# Tuning a helical minibinder against archease

The starting design is a helical minibinder of 91 residues, modelled against archease from a Planctomycetota bacterium.

Target sequence: MEDRRSRAVGTFTVFDHTADVGLDVRAESLEDLMATAGRAMFDQVLEDWPAEVDSRRQVRARPPTGLEGDLAELLVDWLQELLYRFETERLVPLEYDFQCVGPRDVRAEVGFGRFDPAVHRTRLEVKAVTYHGLQVRQDAGGWSARFILDV

Starting binder sequence: MSELRRAFREALELFEEAKAKGVELPEKYFYDFVRKYLRSPEAKKLLRAIVEAEDEGEAERLLGELLALESPEDREAIREGFRRFIDIRFR

Structure prediction before any mutation:
């Protein structure tokens, strides 16, 4: 049965870090890691999730030109792109259709539900995704990531 | 020093260092360094539009719109920060 908050299949736990929120995310694939990280971030933002997708948008993340890209920086860029759309248009990512996931480029068509303050509540304001303590690792059990939200 | 002024300083140092090394950073990273200090959706949209502008004239026009939204205290930090950013990007 599909999780209606986000169609990611990974898992996450919350850890405390000073006044900020830390997230440890685990998934079987890099695609699922990116999706699950998005779900984990929005689980901190939202008390109530929009029920259905009502628009679809391309979302792209990539590392800086001229610097050696890594998956950790790419993850933060990905999360910041998702956060931007919530901050400016009240869009909540519900579904992910990845066209490209690699160390230098992540692209997906993201199905968004609109956050409506008349019927939905927030939990925390996430101001930014930080680079502090950022890790992305692959091991025998799949992929894991750790990142900190500035709240 | 205000948090906004500090954020601009830190972002500019990163971009100046990159330019000195011949490295081109995506302009959105400048937005990412300062976004949390501009709270309104309108200010965030303008901030991102300024950093992604195609030419100096457009960037200056959009900067004028952002300054009109902000308090006198924040205007100085924003003007100084973006003037240097625009110089780095277009000069």
């Amino acid at each position: 049965m599909e999780d209606r908050r986000s169609r990611a299949v990974g898992t996450f736990t919350v850890f405390d870090h000073t006044a900020d929120v830390g997230l440890d995310v685990r998934a079987e694939s890099l695609e699922d890691l990116m999706a699950t990280a998005g779900r984990a971030m929005f689980d901190q933002v939202l008390e109530d999730w929009p029920a259905e997708v009502d628009s679809r948008r391309q979302v792209r993340a990539r590392p800086p030109t001229g610097l050696e890209g890594d998956l950790a920086e790419l993850l933060v860029d990905w999360l910041q792109e998702l956060l931007y759309r919530f901050e400016t248009e009240r869009l909540v990512p519900l579904e992910y259709d990845f066209q490209c996931v690699g160390p230098r480029d992540v692209r997906a068509e993201v199905g968004f539900g609109r956050f409506d303050p008349a019927v939905h509540r927030t939990r925390l304001e996430v101001k930014a995704v930080t680079y502090h303590g950022l890790q992305v690792r692959q091991d025998a059990g799949g992929w894991s990531a750790r990142f900190i939200l500035d709240v | 020093m205000s948090e906004l002024r500090r954020a601009f300083r830190e972002a500019l140092e990163l971009f100046e260092e990159a330019k000195a090394k011949g490295v081109e950073l995506p302009e959105k990273y400048f937005y990412d360094f300062v976004r949390k200090y501009l709270r309104s959706p309108e200010a965030k949209k303008l901030l991102r539009a300024i950093v992604e502008a195609e030419d100096e004239g457009e960037a200056e026009r959009l900067l004028g719109e952002l300054l009109a939204l902000e308090s006198p205290e924040d205007r100085e930090a924003i003007r100084e920060g973006f003037r240097r950013f625009i110089d780095i990007r277009f000069r």

Every structure here, like every gain or loss in binding, is a computational estimate and not a measurement.

The binder presents its second and third helices to an acid-rich helix of the target. At one end, binder Leu25, Pro26 and Tyr29 gather around Pro64 in a target loop. Along helix 2, Lys28 forms salt bridges with target Asp77 and Glu81, Tyr31 leans against target Tyr84, and Asp32 touches target Gln80 while lying near the like charge of target Asp77. Binder Arg35 engages target Gln80 and Glu87, and Lys36 reaches Lys127 and Asp150 on the target's strands. From helix 3, Lys44 pairs with target Glu87, Lys45 rests against target Thr88, and Arg48 meets target Glu81 and Tyr84.

Each variant is made from the best design so far, the incumbent, and compared with it.

## Variant 1: D32G and K44R

The binder is altered by D32G and K44R, and its predicted grip on the target is greatly loosened. Asp32 lay beside target Asp77 and Gln80, and Lys44 paired with target Glu87, but the variant cannot be placed reliably, so its contacts are unknown. Glycine removes a repulsive charge at the likely cost of a less stable helix 2, while arginine keeps the positive charge in a bulkier form. Either mutation could be responsible.

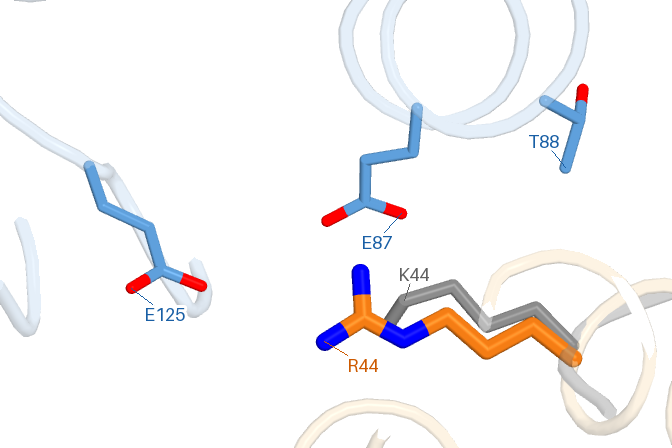
K44R overlaid on the incumbent's pose near target Glu87, Thr88 and Glu125, with the old side chain in gray, the new one in orange and target residues in blue. Throughout, dashed lines are the polar contacts of just the one model drawn; the discussion ignores those that don't recur across predictions.

## Variant 2: K44Q and R48L

The verdict on K44Q with R48L is sharply reduced predicted binding. These helix 3 residues formed salt bridges with target Glu87 and Glu81 respectively, and Arg48 also lay against target Tyr84. With both made neutral, no dependable binding mode emerges. The acidic surface probably needs positive charge opposite it, although the two losses cannot be weighed separately.

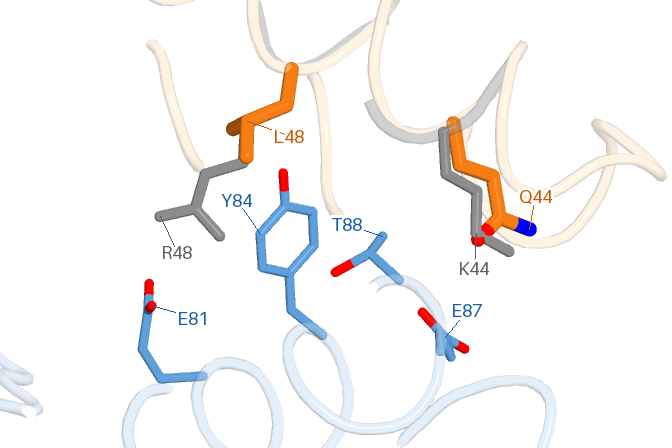
K44Q and R48L overlaid on the incumbent's pose, with target Glu81, Tyr84, Glu87 and Thr88.

## Variant 3: R39M

In summary, R39M is a predicted setback. Arg39 sits in the binder loop after helix 2 and has no lasting contact with the target, yet with methionine there the binder's placement becomes uncertain. Direct contacts do not explain this, though a longer-range attraction to the acidic target may be lost.

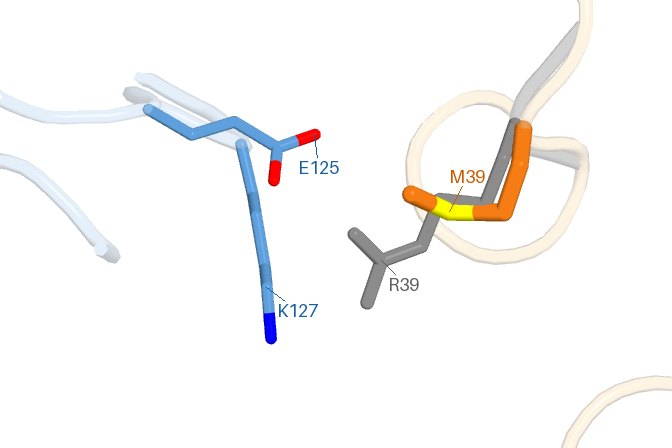
R39M, with target Glu125 and Lys127.

## Variant 4: D32L

When D32L is introduced into the incumbent, modelled binding is severely weakened. Leucine removes the charge that faced target Asp77, and it is comfortable in a helix, but the complex no longer has a well-defined arrangement. Relieving the repulsion is evidently not enough. A plausible reading is that a hydrocarbon side chain crowds target Asp77 and Gln80 without offering either a hydrogen bond.

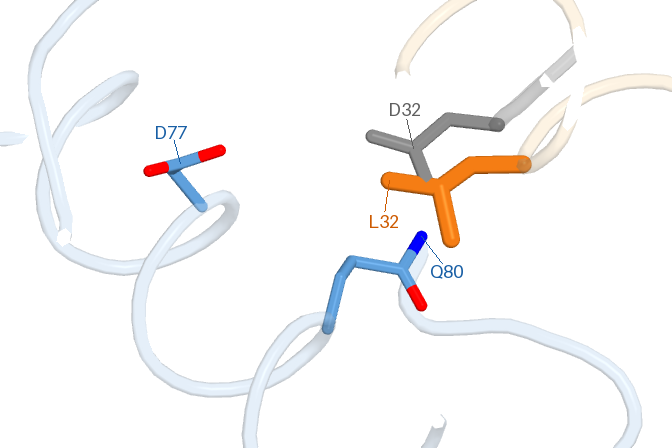
D32L, with target Asp77 and Gln80.

## Variant 5: F30S

If the binder acquires F30S, the complex is expected to be much less stable. Phe30 belongs to helix 2 but makes no persistent contact with the target, and the serine variant has no trustworthy docking. The ring may support the binder's own core, in which case a small polar replacement would leave the binding helix poorly braced.

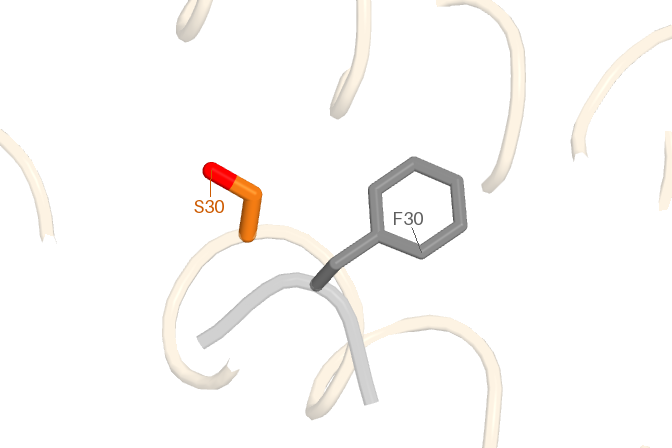
F30S overlaid on the incumbent's pose, with no target residue near enough to draw.

## Variant 6: Y31K

The binder is altered by Y31K, and its computed grip is greatly tightened. Tyr31 on helix 2 leaned against target Tyr84, whereas the lysine finds no regular partner. The contacts shift around the target loop: binder Val23 now meets Pro64, Leu25 moves from Pro64 to Arg62, and Pro26 leaves Pro64. Binder Lys28 gains a hydrogen bond to the backbone of target Arg62 and gives up its salt bridge with target Glu81.

The gain may come from this reseating, from extra positive charge near an acidic surface, or from both. The Y31K design becomes the incumbent.

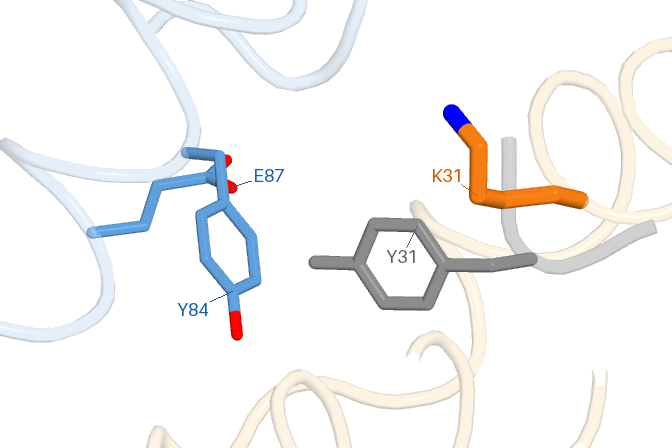
Y31K, with target Tyr84 and Glu87.

## Variant 7: K36R and R39H

For K36R with R39H, the computed verdict is much reduced binding. Lys36 on helix 2 ran alongside target Lys127 and paired with target Asp150, while Arg39 in the loop only grazed target Glu125. The variant settles into no convincing position. Arginine's broad head may fit the lysine's site poorly, and a mostly neutral histidine would remove the same charge as R39M did.

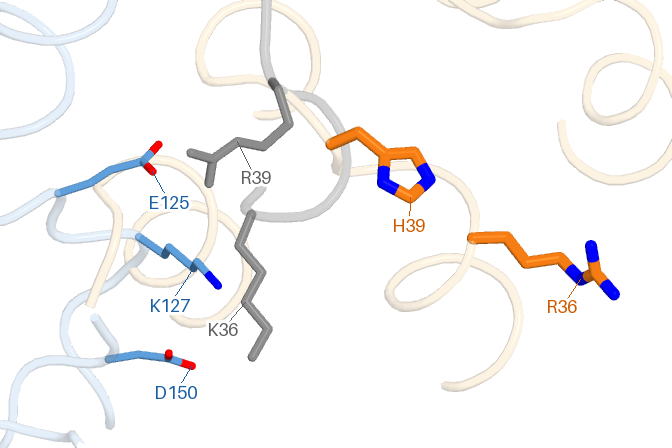
K36R and R39H overlaid on the incumbent's pose, with target Glu125, Lys127 and Asp150.

## Variant 8: K28E and D32Y

Taken together, K28E and D32Y amount to a large predicted setback. Lys28 tied helix 2 to the target through the Arg62 backbone, Pro64 and Asp77, and Asp32 still faced that same aspartate. The new side chains cannot be located with any assurance. Glutamate would turn a salt bridge into a repulsion, which makes it the natural suspect, but the bulky tyrosine may also contribute.

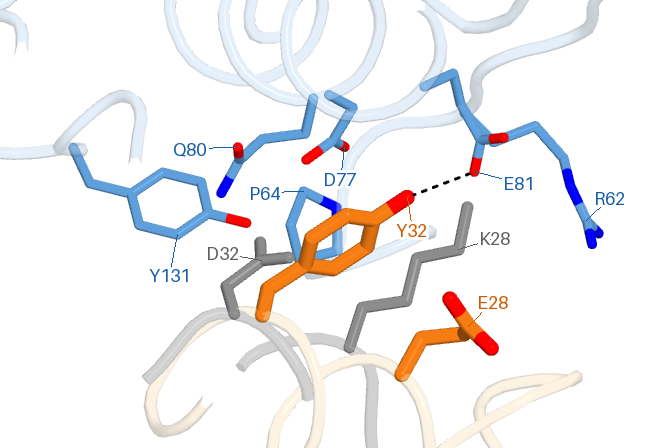
K28E and D32Y, with target Arg62, Pro64, Asp77, Gln80, Glu81 and Tyr131.

## Variant 9: K44M and K45Y

When K44M and K45Y enter the incumbent, binding is predicted to be far weaker. The two lysines held helix 3 against target Glu87 and Thr88, and without them the binding mode is unresolved. Methionine has roughly lysine's reach but cannot form its salt bridge. As in variant 2, stripping positive charge from this helix appears costly.

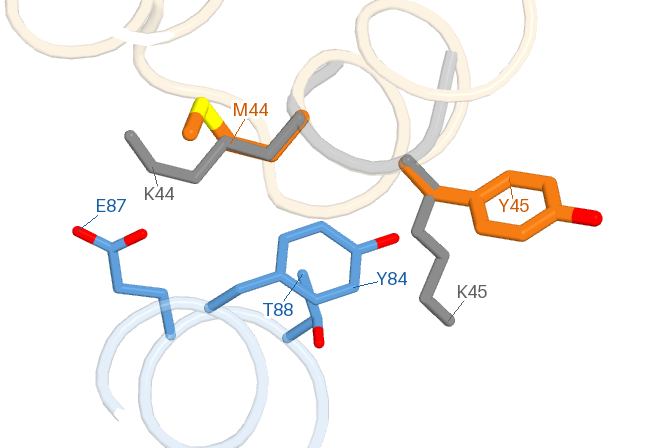
K44M and K45Y overlaid on the incumbent's pose, with target Tyr84, Glu87 and Thr88.

## Variant 10: K36P and K44R

Should the binder acquire K36P and K44R, the modelled complex becomes far less stable. The lysines paired with target Asp150 and Glu87 respectively, and no reliable interface is found for their replacements. Proline removes a charge and could distort the end of helix 2. K44R has now appeared in two losing pairs, however, so it cannot be assumed harmless.

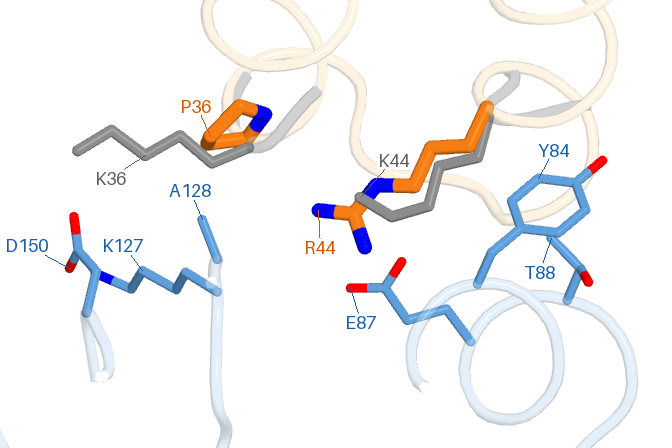
K36P and K44R overlaid on the incumbent's pose, with target Tyr84, Glu87, Thr88, Lys127, Ala128 and Asp150.

## Variant 11: F15Y and D32H

The binder is altered by F15Y and D32H, which tightens its predicted grip. Position 15 on helix 1 has no sustained contact with the target before or after. On helix 2, where Asp32 set one carboxylate against another, His32 nestles against target Asp77 and hydrogen-bonds to both it and target Tyr131. Binder Lys31 also gains a salt bridge with target Glu81.

Histidine seems to supply what leucine could not, a polar partner as well as relief from repulsion. That makes it the likelier source of the gain, although its effect is not isolated. Both mutations are carried forward.

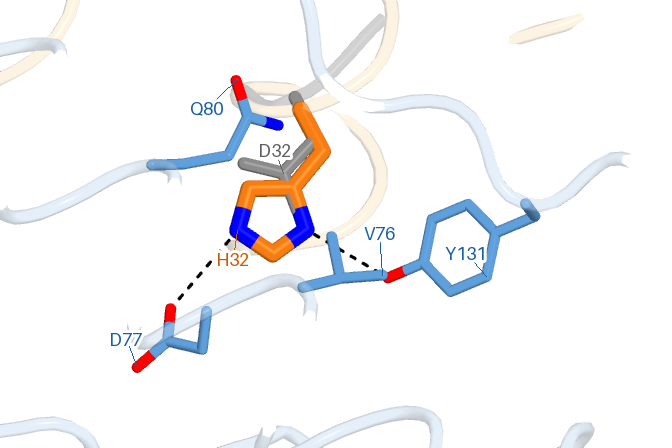
D32H, with target Val76, Asp77, Gln80 and Tyr131.

## Variant 12: F33L and A43S

The verdict on F33L with A43S is improved predicted binding. Leu33 on helix 2 rests against target Tyr131, as the phenylalanine did, and position 43 on helix 3 has no settled target partner in either form. Binder Lys28 now fits more closely against target Asp77. The smaller leucine may let the helix seat better, but the contacts change too little to credit either mutation. Both join the incumbent.

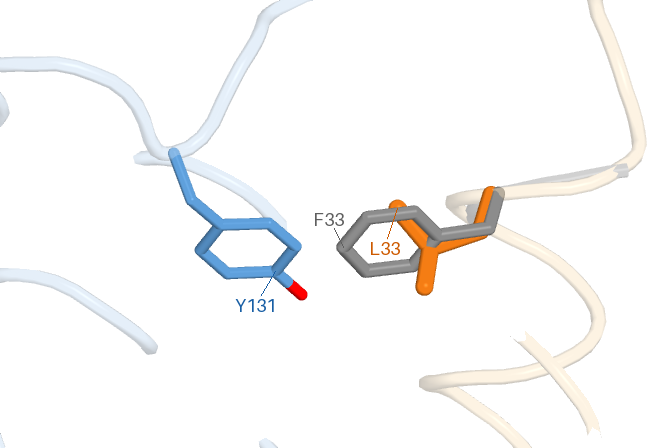
F33L, with target Tyr131.

## Variant 13: R83L

In short, R83L is a large computed setback. Neither arginine nor leucine at this helix 5 position holds a contact with the target, though binder His32 loses its snug fit against target Tyr131. The effect is presumably indirect, perhaps through the binder's fold or net charge, and that one change hardly accounts for its size.

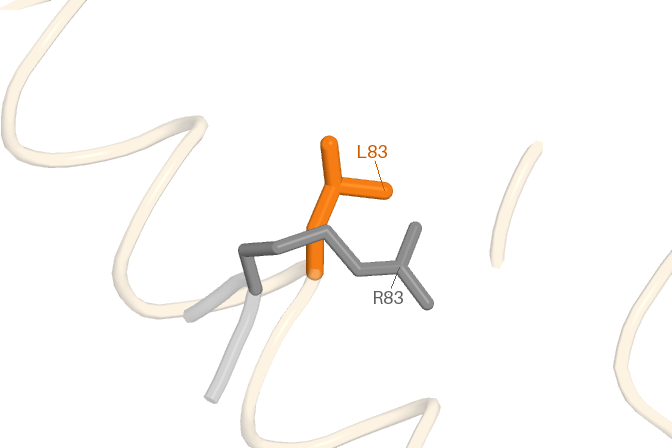
R83L, with no target residue near enough to draw.

## Variant 14: E60L and F82L

When E60L and F82L are introduced into the incumbent, modelled binding is weakened. The positions lie on helices 4 and 5, and neither engages the target steadily before or after. The interface offers no explanation, although altered packing within the binder is possible.

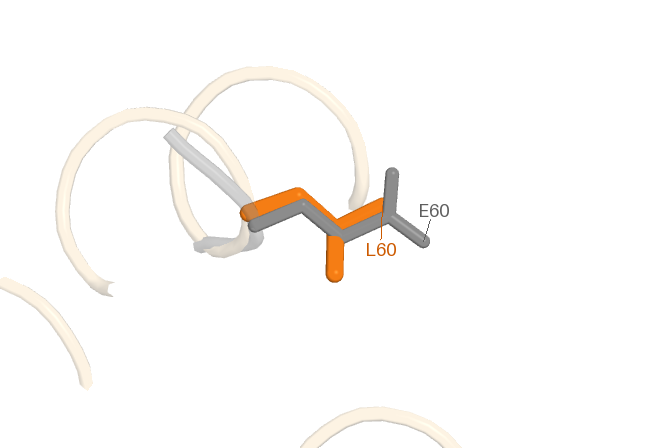
E60L, with no target residue near enough to draw.

## Variant 15: A53S and P72E

Assuming the binder acquires A53S and P72E, the complex is expected to be much less stable. Ala53 in a binder loop and Pro72 in helix 5 have no regular target partners, yet the variant's position on the target becomes doubtful. They may help set the turns between helices, but the contacts cannot tell us.

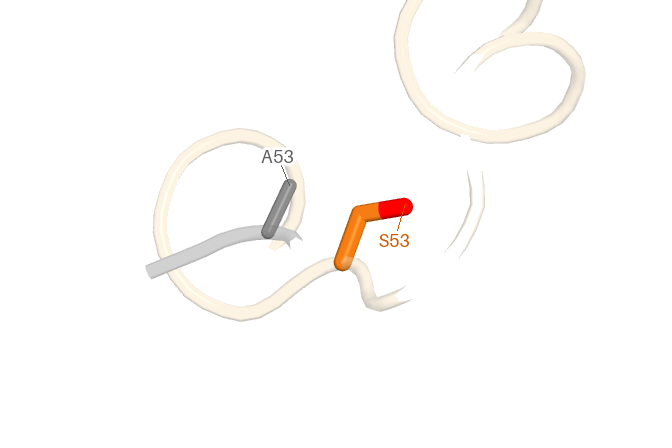
A53S, with no target residue near enough to draw.

## Variant 16: K31E and L38F

The binder is altered by K31E and L38F, and its predicted hold is greatly loosened. Lys31 on helix 2 paired with target Glu81, while Leu38 in the following loop had no lasting target contact. No credible bound arrangement remains. Glutamate would probably repel the lysine's former partner, which fits the benefit of Y31K, although the larger side chain at position 38 may share the blame.

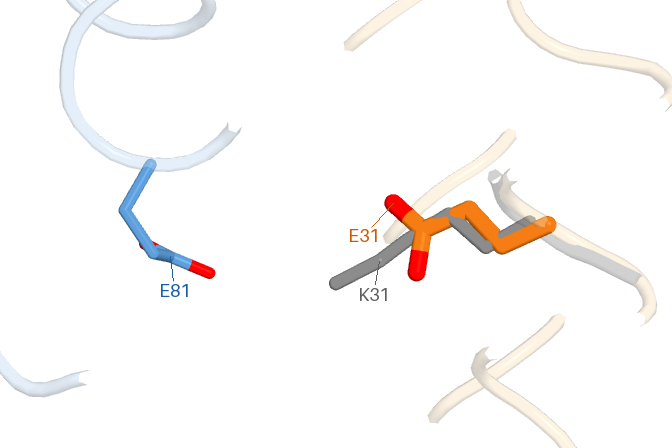
K31E overlaid on the incumbent's pose, with target Glu81.

## The final design and what the target wants

The best design is variant 12, which carries F15Y, Y31K, D32H, F33L and A43S. It is predicted to bind far better than the starting design, and its interface is modelled with confidence.

Final binder sequence: MSELRRAFREALELYEEAKAKGVELPEKYFKHLVRKYLRSPESKKLLRAIVEAEDEGEAERLLGELLALESPEDREAIREGFRRFIDIRFR

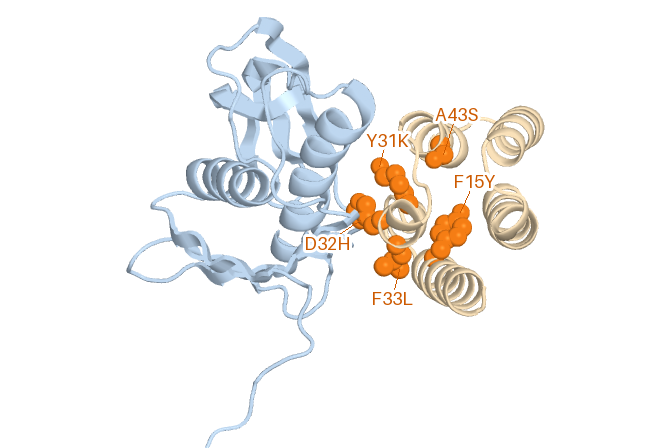
The whole final complex, with the target in pale blue, the binder in pale orange and the side chains that differ from the start as orange spheres.

The predictions favor a positively charged binder face along the target's acidic helix. Binder Lys28 pairs with target Asp77, Lys31 and Arg48 with target Glu81, and Arg35 and Lys44 with target Glu87, while Lys36 reaches across to target Asp150 and Lys45 touches target Thr88. Lysine at position 31 has the cleanest support, since it improves predicted binding as a lone mutation.

At binder position 32, the favored side chain appears to be a hydrogen-bonding one without negative charge, with histidine linking target Asp77 and Tyr131. Beside it, binder Leu33 and Tyr29 give target Tyr131 a hydrophobic surface, and Tyr29 also hydrogen-bonds to target Glu73. The binder's loop completes the site, with nonpolar Val23 and Leu25 against target Pro64 and Arg62, and Glu24 engaging target Arg104 and the Thr65 backbone.

The predictions disfavor leucine at binder position 32. They also argue against neutralizing or reversing the basic residues, swapping the interface lysines for arginine, and putting glycine or proline in helix 2, though that evidence comes mostly from paired mutations. Binder Phe30, Arg39 and Arg83 are best kept too, because a residue can matter to predicted binding without holding any contact with the target.